# An Antibody Fv Against a Charged Helical Surface of a VapC Toxin

A protein surface rich in charged side chains is already well served by water, and a binder must compensate for the solvation it removes. The site considered here, on a type II toxin-antitoxin system VapC family toxin from Cyanophyceae, poses this problem: its helices and loops mix carboxylates and arginines with scattered nonpolar groups.

Target sequence: MGKVNYLLDTNIVSAVVNRNQKIIDKLQEVDVREEDAYISCITFYEVKRGLLYVNATRKLSQFNEFCQEVTILFLDNLEIIEKASEIYIDLRRKGRPIPRC

Starting antibody Fv: VH: DVQLQESGPSLVKPSQTLSLTCSVTGDSVDNGLWSWIRKFPGNRLEYMGFVKNEERIRYNPSLKSRISITRDTSKNQYYLDLNSVTTEDTATYYCANGLGDYWGQGTLVTVSA VL: DIVLTQSPATLSVTPGNSVSLSCRASQSVFIYLHWYQQKSHESPRLLIKYIDILESGIPSRFSGSGSGTDFTLSINSVETEDFGMYFCQQFRRGHSTFGGGTKLEIK

Predicted structure:
């Protein structure tokens, strides 16, 4: 298990769209190490629904650009759902360090 | 109060290995990414690479065959080794943390016969 | 490599006036675009991260904008301490590149 994968939840994706520097610093570290980040189609739906509801055109553009940088996991069969559940648990243990000053 | 300080030779002969040390205080080299950058005559900056740990090292593709970046957590230092240097490697060398918040003062290294 | 093209190469300005510096990327860098200032005999100083996030201690007259491939650093009411070199940097996927720089000088 040499490869590290990250499943980003709705709160993390929302923080990126809202330009939270601490969260973005962590994502850049993941990106520069060439590690992979994923979102579920449910997270995609939740964030996009929220942005459409408040008609946030600029944030929608930023969200769409962000989605081109991550892989969206589609939950269209049990095998994919099982894989997504395993990735989510693994990333919760590894991929959420809180920055220290 | 993170501080970085480069040290090493100011003159290196062609074909030799350029070796530099970055001493870090106020943070551990175990935390985050640690980088080397150089500035050539003419004000061109080149990112050379970073180290996080033994499994997470990345080098500029143009230097990949001759660069090594390592760390020593007991001394809180990290290192640059650049093999087979030529006069084109003459530059001011900086160490910096990976996100660029803190930089050393820089050290000029001249490669000359 | 992602090439960053900065323009103009040199920008002459009278203190008190405002300027904009351009950085254009050869392909999208997402939000991972940063701006540095470097004065003579000093190390680079990070001004702005992630297009538009101003670093602590940097005067509010500095701002950044742009997206994807086209980025701008703006300095509102240039002060004499602002003269020097300005570099953009992208840092995606294990390899970073810098622009060629813009020299900001007194007119």
């Amino acid at each position: 298990m040499g490869k590290v994968n990250y499943l980003l939840d709705t709160n993390i994706v929302s923080a990126v769209v809202n330009r939270n520097q601490k969260i973005i610093d962590k994502l850049q570290e993941v990106d520069v190490r060439e590690e992979d980040a994923y979102i579920s189609c449910i997270t995609f739906y939740e964030v996009k629904r929220g942005l459409l509801y408040v008609n946030a055109t600029r944030k929608l553009s930023q969200f769409n650009e962000f989605c081109q940088e991550v892989t969206i996991l589609f939950l269209d069969n049990l095998e994919i759902i099982e894989k997504a559940s395993e990735i989510y648990i693994d990333l919760r243990r590894k991929g959420r360090p809180i920055p220290r000053c | 109060d993170v501080q970085l300080q480069e040290s090493g030779p100011s003159l290196v002969k062609p074909s030799q290995t350029l070796s530099l040390t970055c001493s870090v205080t106020g943070d551990s080299v175990d935390n985050g990414l640690w980088s080397w950058i150089r500035k050539f005559p003419g004000n061109r900056l080149e990112y050379m690479g970073f180290v996080k740990n033994e499994e997470r090292i990345r080098y500029n593709p143009s230097l990949k065959s001759r660069i090594s970046i390592t760390r020593d957590t007991s001394k809180n230092q990290y290192y640059l080794d650049l093999n087979s240097v030529t006069t084109e490697d003459t530059a001011t060398y900086y160490c910096a943390n990976g996100l660029g918040d803190y930089w050393g003062q820089g050290t000029l290294v001249t490669v000359s016969a | 490599d992602i090439v960053l093209t900065q323009s103009p190469a040199t920008l002459s300005v009278t203190p008190g006036n405002s300027v904009s510096l351009s950085c254009r990327a050869s392909q999208s860098v997402f939000i991972y675009l940063h701006w540095y200032q470097q004065k003579s005999h000093e190390s680079p100083r990070l001004l702005i991260k992630y297009i538009d996030i101003l670093e602590s201690g940097i005067p509010s007259r500095f701002s950044g904008s742009g997206s994807g491939t086209d980025f701008t650093l703006s300095i509102n009411s240039v002060e004499t301490e602002d003269f020097g070199m300005y570099f953009c940097q992208q840092f995606r996927r294990g390899h970073s590149t810098f622009g060629g720089g813009t020299k900001l000088e007194i007119k």

Structures and outcomes alike are computed, so prediction rather than an assay decides each comparison. Residues are numbered sequentially along each chain, not by an antibody convention. Each variant is compared with the parent sequence, meaning the best design at that point.

## The loop around Glu34 and the helix preceding it

The first variant changes heavy-chain arginine 58 to lysine in CDR-H2. The arginine forms a salt bridge with target Glu34 and a hydrogen bond to the backbone of target Arg33. Computationally, the variant binds comparably to the parent sequence, which is retained. Lys58 loses the backbone bond but lies against Glu34 and preserves the salt bridge, suggesting that the bond contributes little.

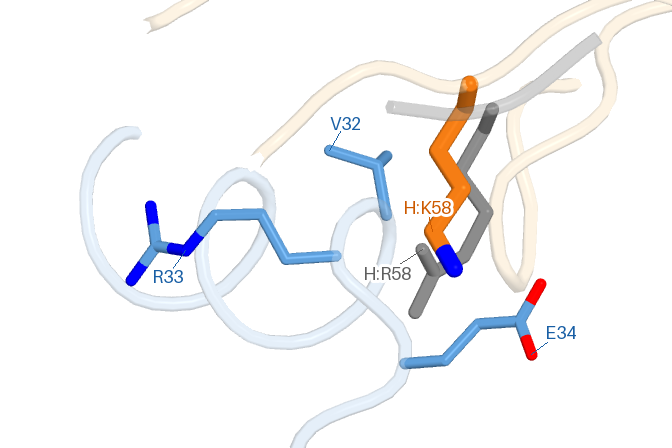
Heavy-chain arginine 58 (gray) to lysine (orange), with target Val32, Arg33 and Glu34 in blue. Dashes in these pictures mark polar contacts in a single prediction; the text follows the consensus of the predictions, so the two can differ.

Light-chain tyrosine 32 to leucine replaces a CDR-L1 ring that rests on target Gln28 and Asp31. Of the two designs, the better predicted binder is the parent sequence, by a wide margin. The variant cannot be placed reliably on the target, so its contacts are unknown. A branched aliphatic group may be a poor substitute for the flat face of the ring.

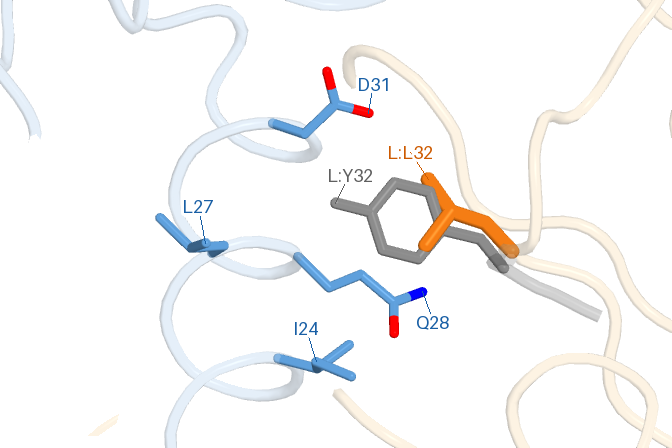
Light-chain tyrosine 32 to leucine, with target Ile24, Leu27, Gln28 and Asp31.

In CDR-L2, light-chain glutamate 55 to leucine replaces a hydrogen-bonding partner of target Gln21. Set against the parent sequence, the variant is predicted to be equivalent, and it is not adopted. Leu55 only grazes Gln21. The original bond may be worth little more than the bonds both partners can make with water.

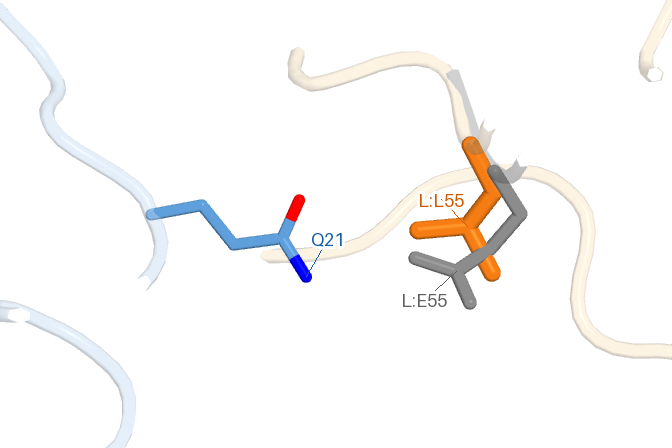
Light-chain glutamate 55 to leucine, beside target Gln21.

Light-chain arginine 93 to glutamine alters CDR-L3. The arginine forms salt bridges with target Asp31 and Asp36, lies along Asp31 and Glu34, and donates hydrogen bonds to the backbone of Glu34 and Glu35, while its own backbone bonds to Asp31. The variant underperforms the parent sequence in the prediction. Gln93 keeps only the bond from its backbone, and heavy-chain Leu33 loses contact with target Arg33. A shorter, neutral amide probably lacks both the reach and the charge to engage this acidic loop.

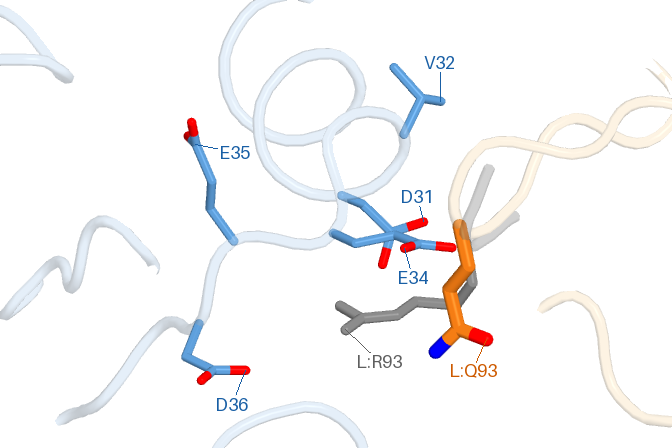
Light-chain arginine 93 to glutamine, with target Asp31, Glu34, Glu35 and Asp36.

## The helical face around Gln28

Light-chain tyrosine 32 to asparagine puts a small amide in place of the ring covering target Gln28 and Asp31. With this replacement, the Fv is expected to rank far below the parent sequence as a binder. No dependable arrangement of the complex emerges. Hydrogen-bonding capacity alone apparently cannot stand in for the tyrosine.

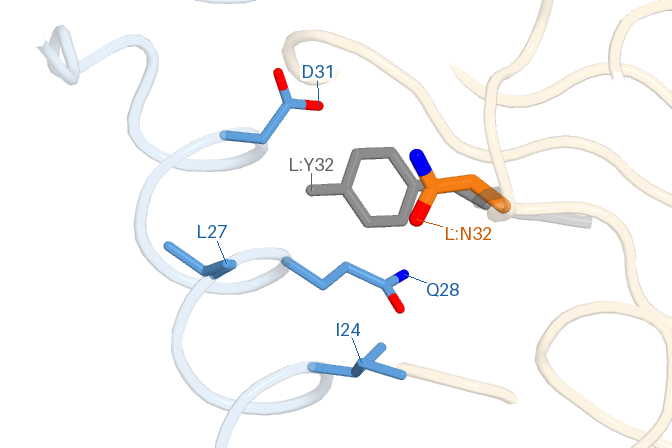
Light-chain tyrosine 32 to asparagine, with target Ile24, Leu27, Gln28 and Asp31.

Heavy-chain leucine 99 to isoleucine moves the branch point of a CDR-H3 side chain that touches target Asp25 and Gln28. Computed binding is comparable to that of the parent sequence, so leucine stays. Ile99 retains only the Gln28 contact, and heavy-chain Leu33 shifts from target Arg33 to Val32. The interface seems able to absorb this small change of shape.

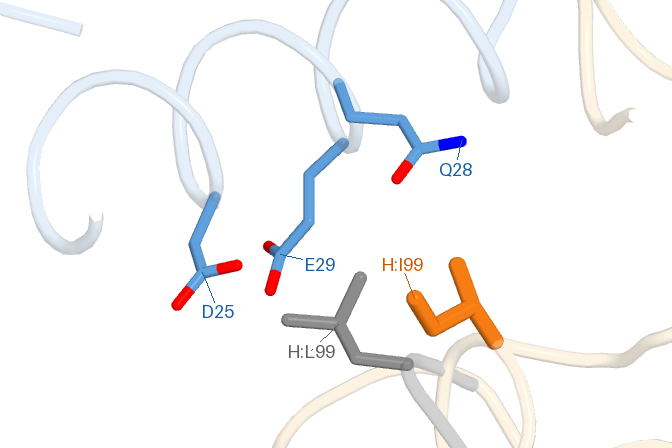
Heavy-chain leucine 99 to isoleucine, with target Asp25, Gln28 and Glu29.

Light-chain tyrosine 32 to aspartate introduces a carboxylate where the ring meets target Gln28 and Asp31. Between variant and parent sequence, the prediction strongly prefers the parent. The modelled complex is too uncertain for its contacts to be read. Repulsion from Asp31 could contribute, but neutral leucine and asparagine also fare very poorly, so loss of the ring is the likelier common cause.

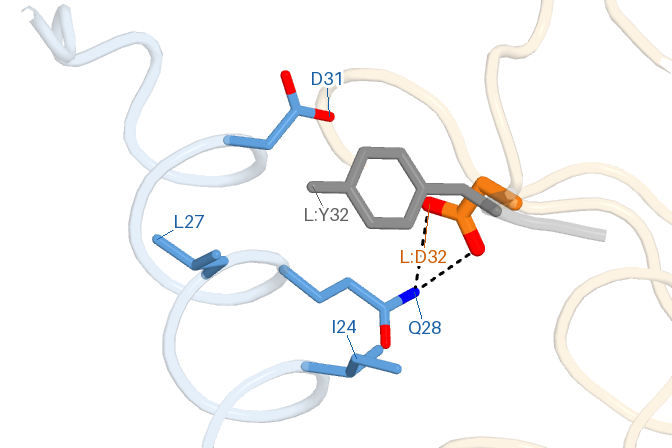
Light-chain tyrosine 32 to aspartate, with target Ile24, Leu27, Gln28 and Asp31.

## CDR-H2 opposite Arg33 and Glu34

Heavy-chain arginine 58 to glutamine neutralizes the residue that pairs with target Glu34 and bonds to the backbone of target Arg33. The computed comparison with the parent sequence comes out even, and arginine is kept. Gln58 makes only marginal contact with Glu34. Together with the lysine variant, this suggests that neither the backbone bond nor the salt bridge is essential.

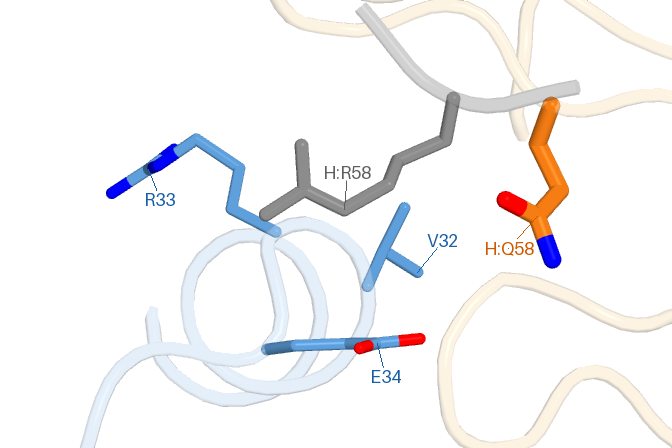
Heavy-chain arginine 58 to glutamine, with target Val32, Arg33 and Glu34.

Heavy-chain lysine 52 to aspartate reverses the charge of a side chain lying against target Arg33, which is also positive. The variant is predicted to outperform the parent sequence, and Asp52 is carried forward. The aspartate forms a salt bridge with Arg33, which also gains a hydrogen bond with heavy-chain Asn53 while parting from heavy-chain Leu33. Light-chain Arg92 acquires a salt bridge with target Asp31. The likely benefit is that a single replacement both removes a repulsion and creates an attraction.

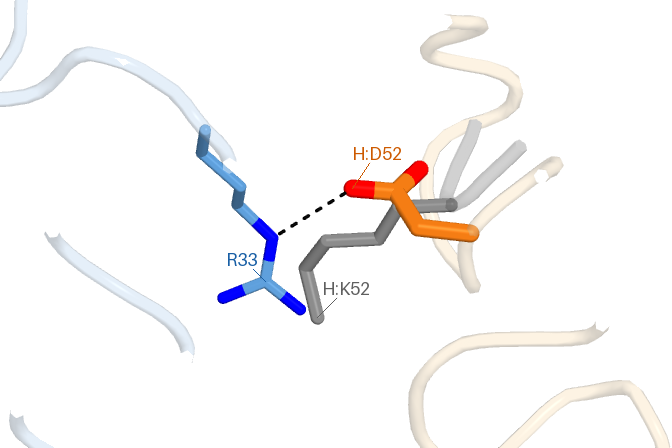
Heavy-chain lysine 52 to aspartate, beside target Arg33.

## The light-chain surface across the target helices

Light-chain isoleucine 53 to phenylalanine enlarges a CDR-L2 residue in contact with target Arg19 and Gln21. The variant is expected to rank alongside the parent sequence, which now contains Asp52, and is not taken forward. Phe53 keeps these contacts and reaches target Ile24, while heavy-chain Leu33 meets target Val32. The contacts do not explain why the added packing brings no clear gain.

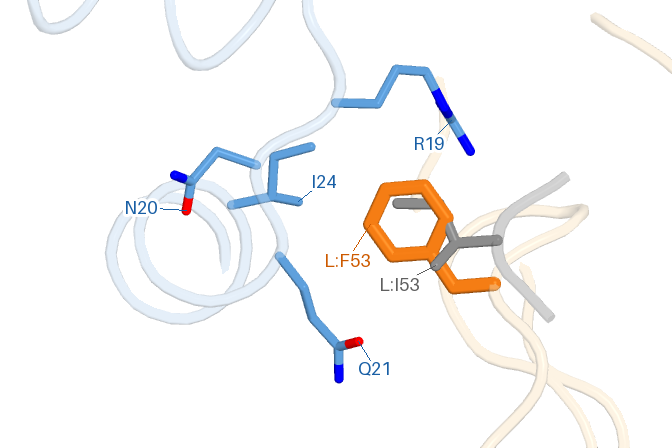
Light-chain isoleucine 53 to phenylalanine, with target Arg19, Asn20, Gln21 and Ile24.

Light-chain arginine 92 to tyrosine replaces a CDR-L3 cation that bridges target Asp31 and Glu69. In the calculation, the variant binds about as well as the parent sequence, which stands. Tyr92 lies against Glu69 and hydrogen-bonds to it, while the backbone bond between light-chain Gly94 and target Val32 disappears. The new interactions may offset those lost.

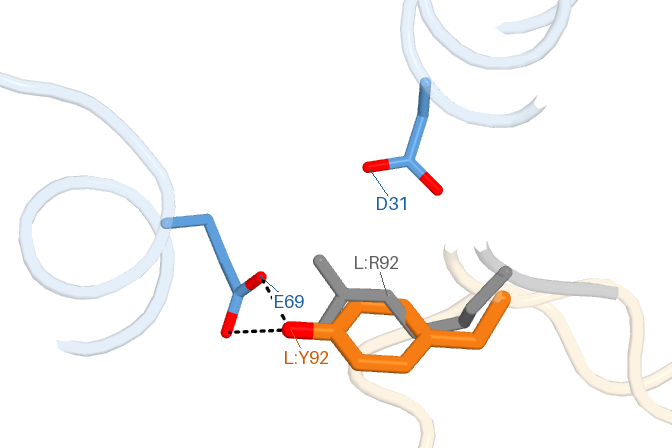
Light-chain arginine 92 to tyrosine, with target Asp31 and Glu69.

Light-chain phenylalanine 30 to glutamine exchanges a CDR-L1 ring spanning target Glu65, Phe66 and Glu69 for a flexible polar group. Of the two, the parent sequence is the better predicted binder. Gln30 reaches only Glu69. The ring probably matters because it covers nonpolar surface, which both Phe66 and the methylene groups of the glutamates can offer.

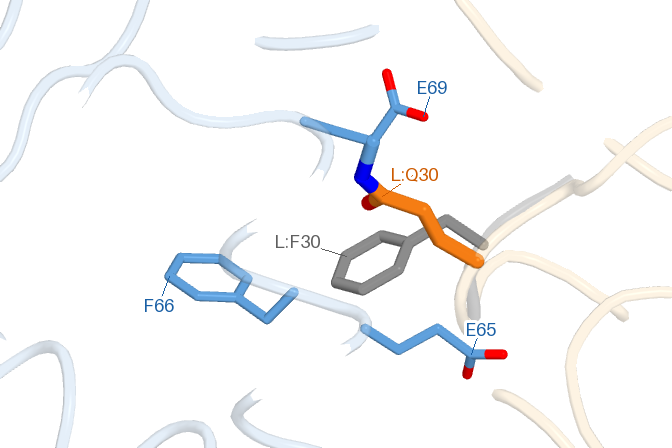
Light-chain phenylalanine 30 to glutamine, with target Glu65, Phe66 and Glu69.

Light-chain tyrosine 32 to proline substitutes a compact, backbone-constraining residue for the aromatic group on target Gln28 and Asp31. Relative to the parent sequence, predicted binding is worse. Pro32 scarcely reaches Gln28, light-chain His34 and Tyr50 lose their hydrogen bonds to that residue, and light-chain Ile31 separates from target Ile24. Tyr32 may therefore help position its neighbors as well as supplying contacts of its own. The penalty is milder than for the earlier replacements here, but the parent sequence also differs, so proline need not be the better substitute.

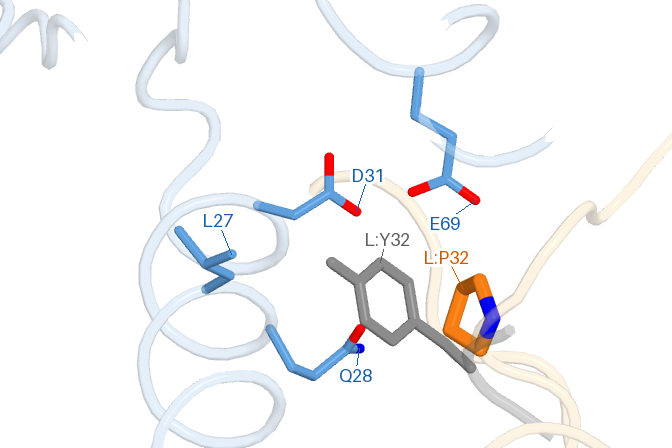
Light-chain tyrosine 32 to proline, with target Leu27, Gln28, Asp31 and Glu69.

Light-chain tyrosine 50 to arginine changes a CDR-L2 residue that lies across target Ile24, Asp25 and Gln28 and hydrogen-bonds to Asp25 and Gln28. The modelled variant performs like the parent sequence, and tyrosine remains. Arg50 rests on Ile24 and Asp25, forms a salt bridge with Asp25, and bonds to target Gln21 and Gln28. Heavy-chain Leu33 gains contact with target Val32 and Arg33, but heavy-chain Asn53 loses its bond to Arg33, and light-chain Ile31 and Ile53 leave target Ile24 and Arg19, respectively. These gains and losses plausibly cancel.

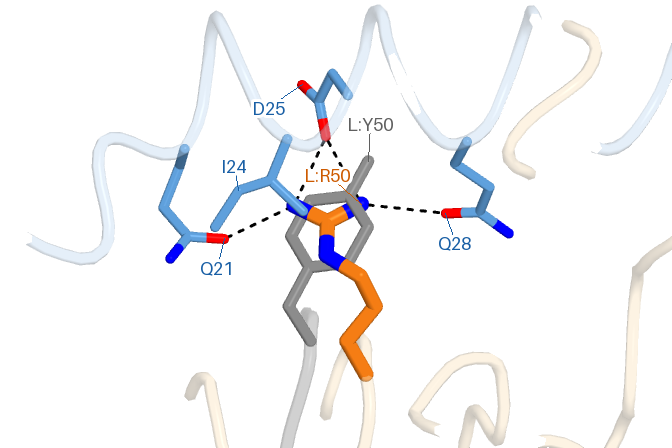
Light-chain tyrosine 50 to arginine, with target Gln21, Ile24, Asp25 and Gln28.

Light-chain phenylalanine 30 to leucine places a smaller hydrophobic group where the ring meets target Glu65, Phe66 and Glu69. With leucine, the Fv is predicted to rank below the parent sequence as a binder. Like glutamine, Leu30 contacts only Glu69. Hydrophobicity alone thus seems insufficient, and the breadth of a ring may be needed to span this patch.

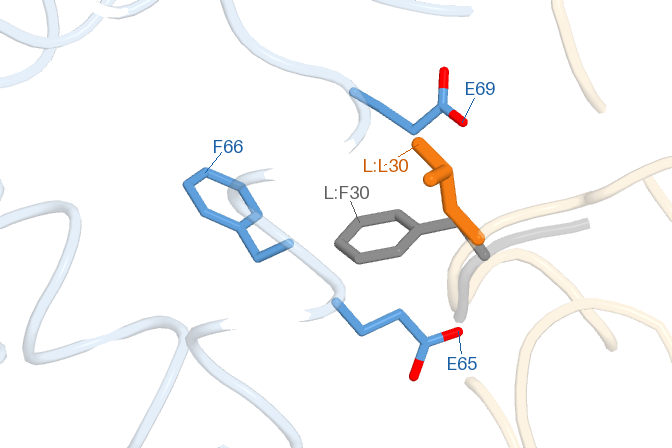
Light-chain phenylalanine 30 to leucine, with target Glu65, Phe66 and Glu69.

Light-chain phenylalanine 30 to tyrosine adds a hydroxyl to the ring on target Glu65, Phe66 and Glu69. Computationally, the variant binds more favorably than the parent sequence, and Tyr30 is adopted. It preserves the packing of phenylalanine, and light-chain Tyr50 gains a hydrogen bond to the backbone of target Asp25. A ring with a polar edge may suit the glutamate-lined surroundings, but the hydroxyl has no identified partner on the target, so the contacts explain the gain only in part.

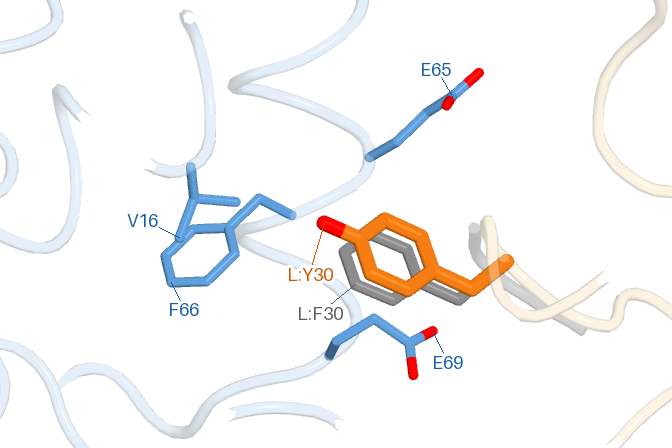
Light-chain phenylalanine 30 to tyrosine, with target Val16, Glu65, Phe66 and Glu69.

## The interface as a whole

The best design combines heavy-chain lysine 52 to aspartate with light-chain phenylalanine 30 to tyrosine. It is predicted to bind far better than the starting Fv, although confidence in its modelled interface is only moderate.

Final sequence: VH: DVQLQESGPSLVKPSQTLSLTCSVTGDSVDNGLWSWIRKFPGNRLEYMGFVDNEERIRYNPSLKSRISITRDTSKNQYYLDLNSVTTEDTATYYCANGLGDYWGQGTLVTVSA VL: DIVLTQSPATLSVTPGNSVSLSCRASQSVYIYLHWYQQKSHESPRLLIKYIDILESGIPSRFSGSGSGTDFTLSINSVETEDFGMYFCQQFRRGHSTFGGGTKLEIK

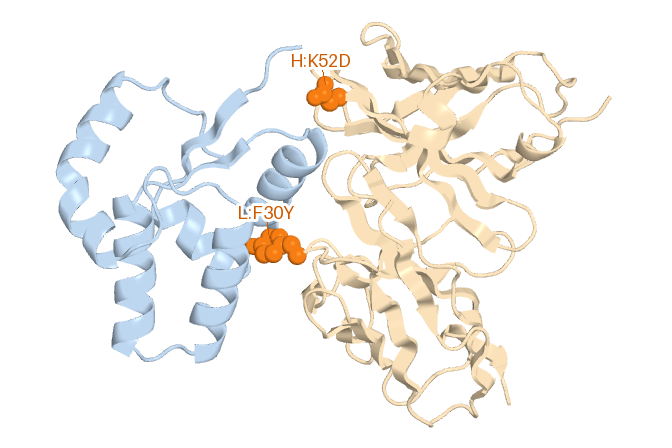
The final complex, with the target in pale blue, the binder in pale orange and the side chains that differ from the start as orange spheres.

The predictions favor a binder that lays aromatic rings on the target helices and matches charge locally. Light-chain position 32 calls for tyrosine against target Gln28 and Asp31, and light-chain position 30 for a ring, preferably tyrosine, across target Glu65, Phe66 and Glu69. Light-chain position 93 favors arginine over glutamine beside the acidic loop, although in the final model it engages only target Asp31. Heavy-chain position 52 favors the opposite charge, an aspartate facing target Arg33.

Heavy-chain positions 58 and 99 and light-chain positions 50, 53, 55 and 92 tolerate the replacements tried, without clear benefit. What the predictions argue against is exchanging either CDR-L1 ring for a smaller nonaromatic residue, shortening and neutralizing light-chain Arg93, or leaving a positive charge at heavy-chain position 52.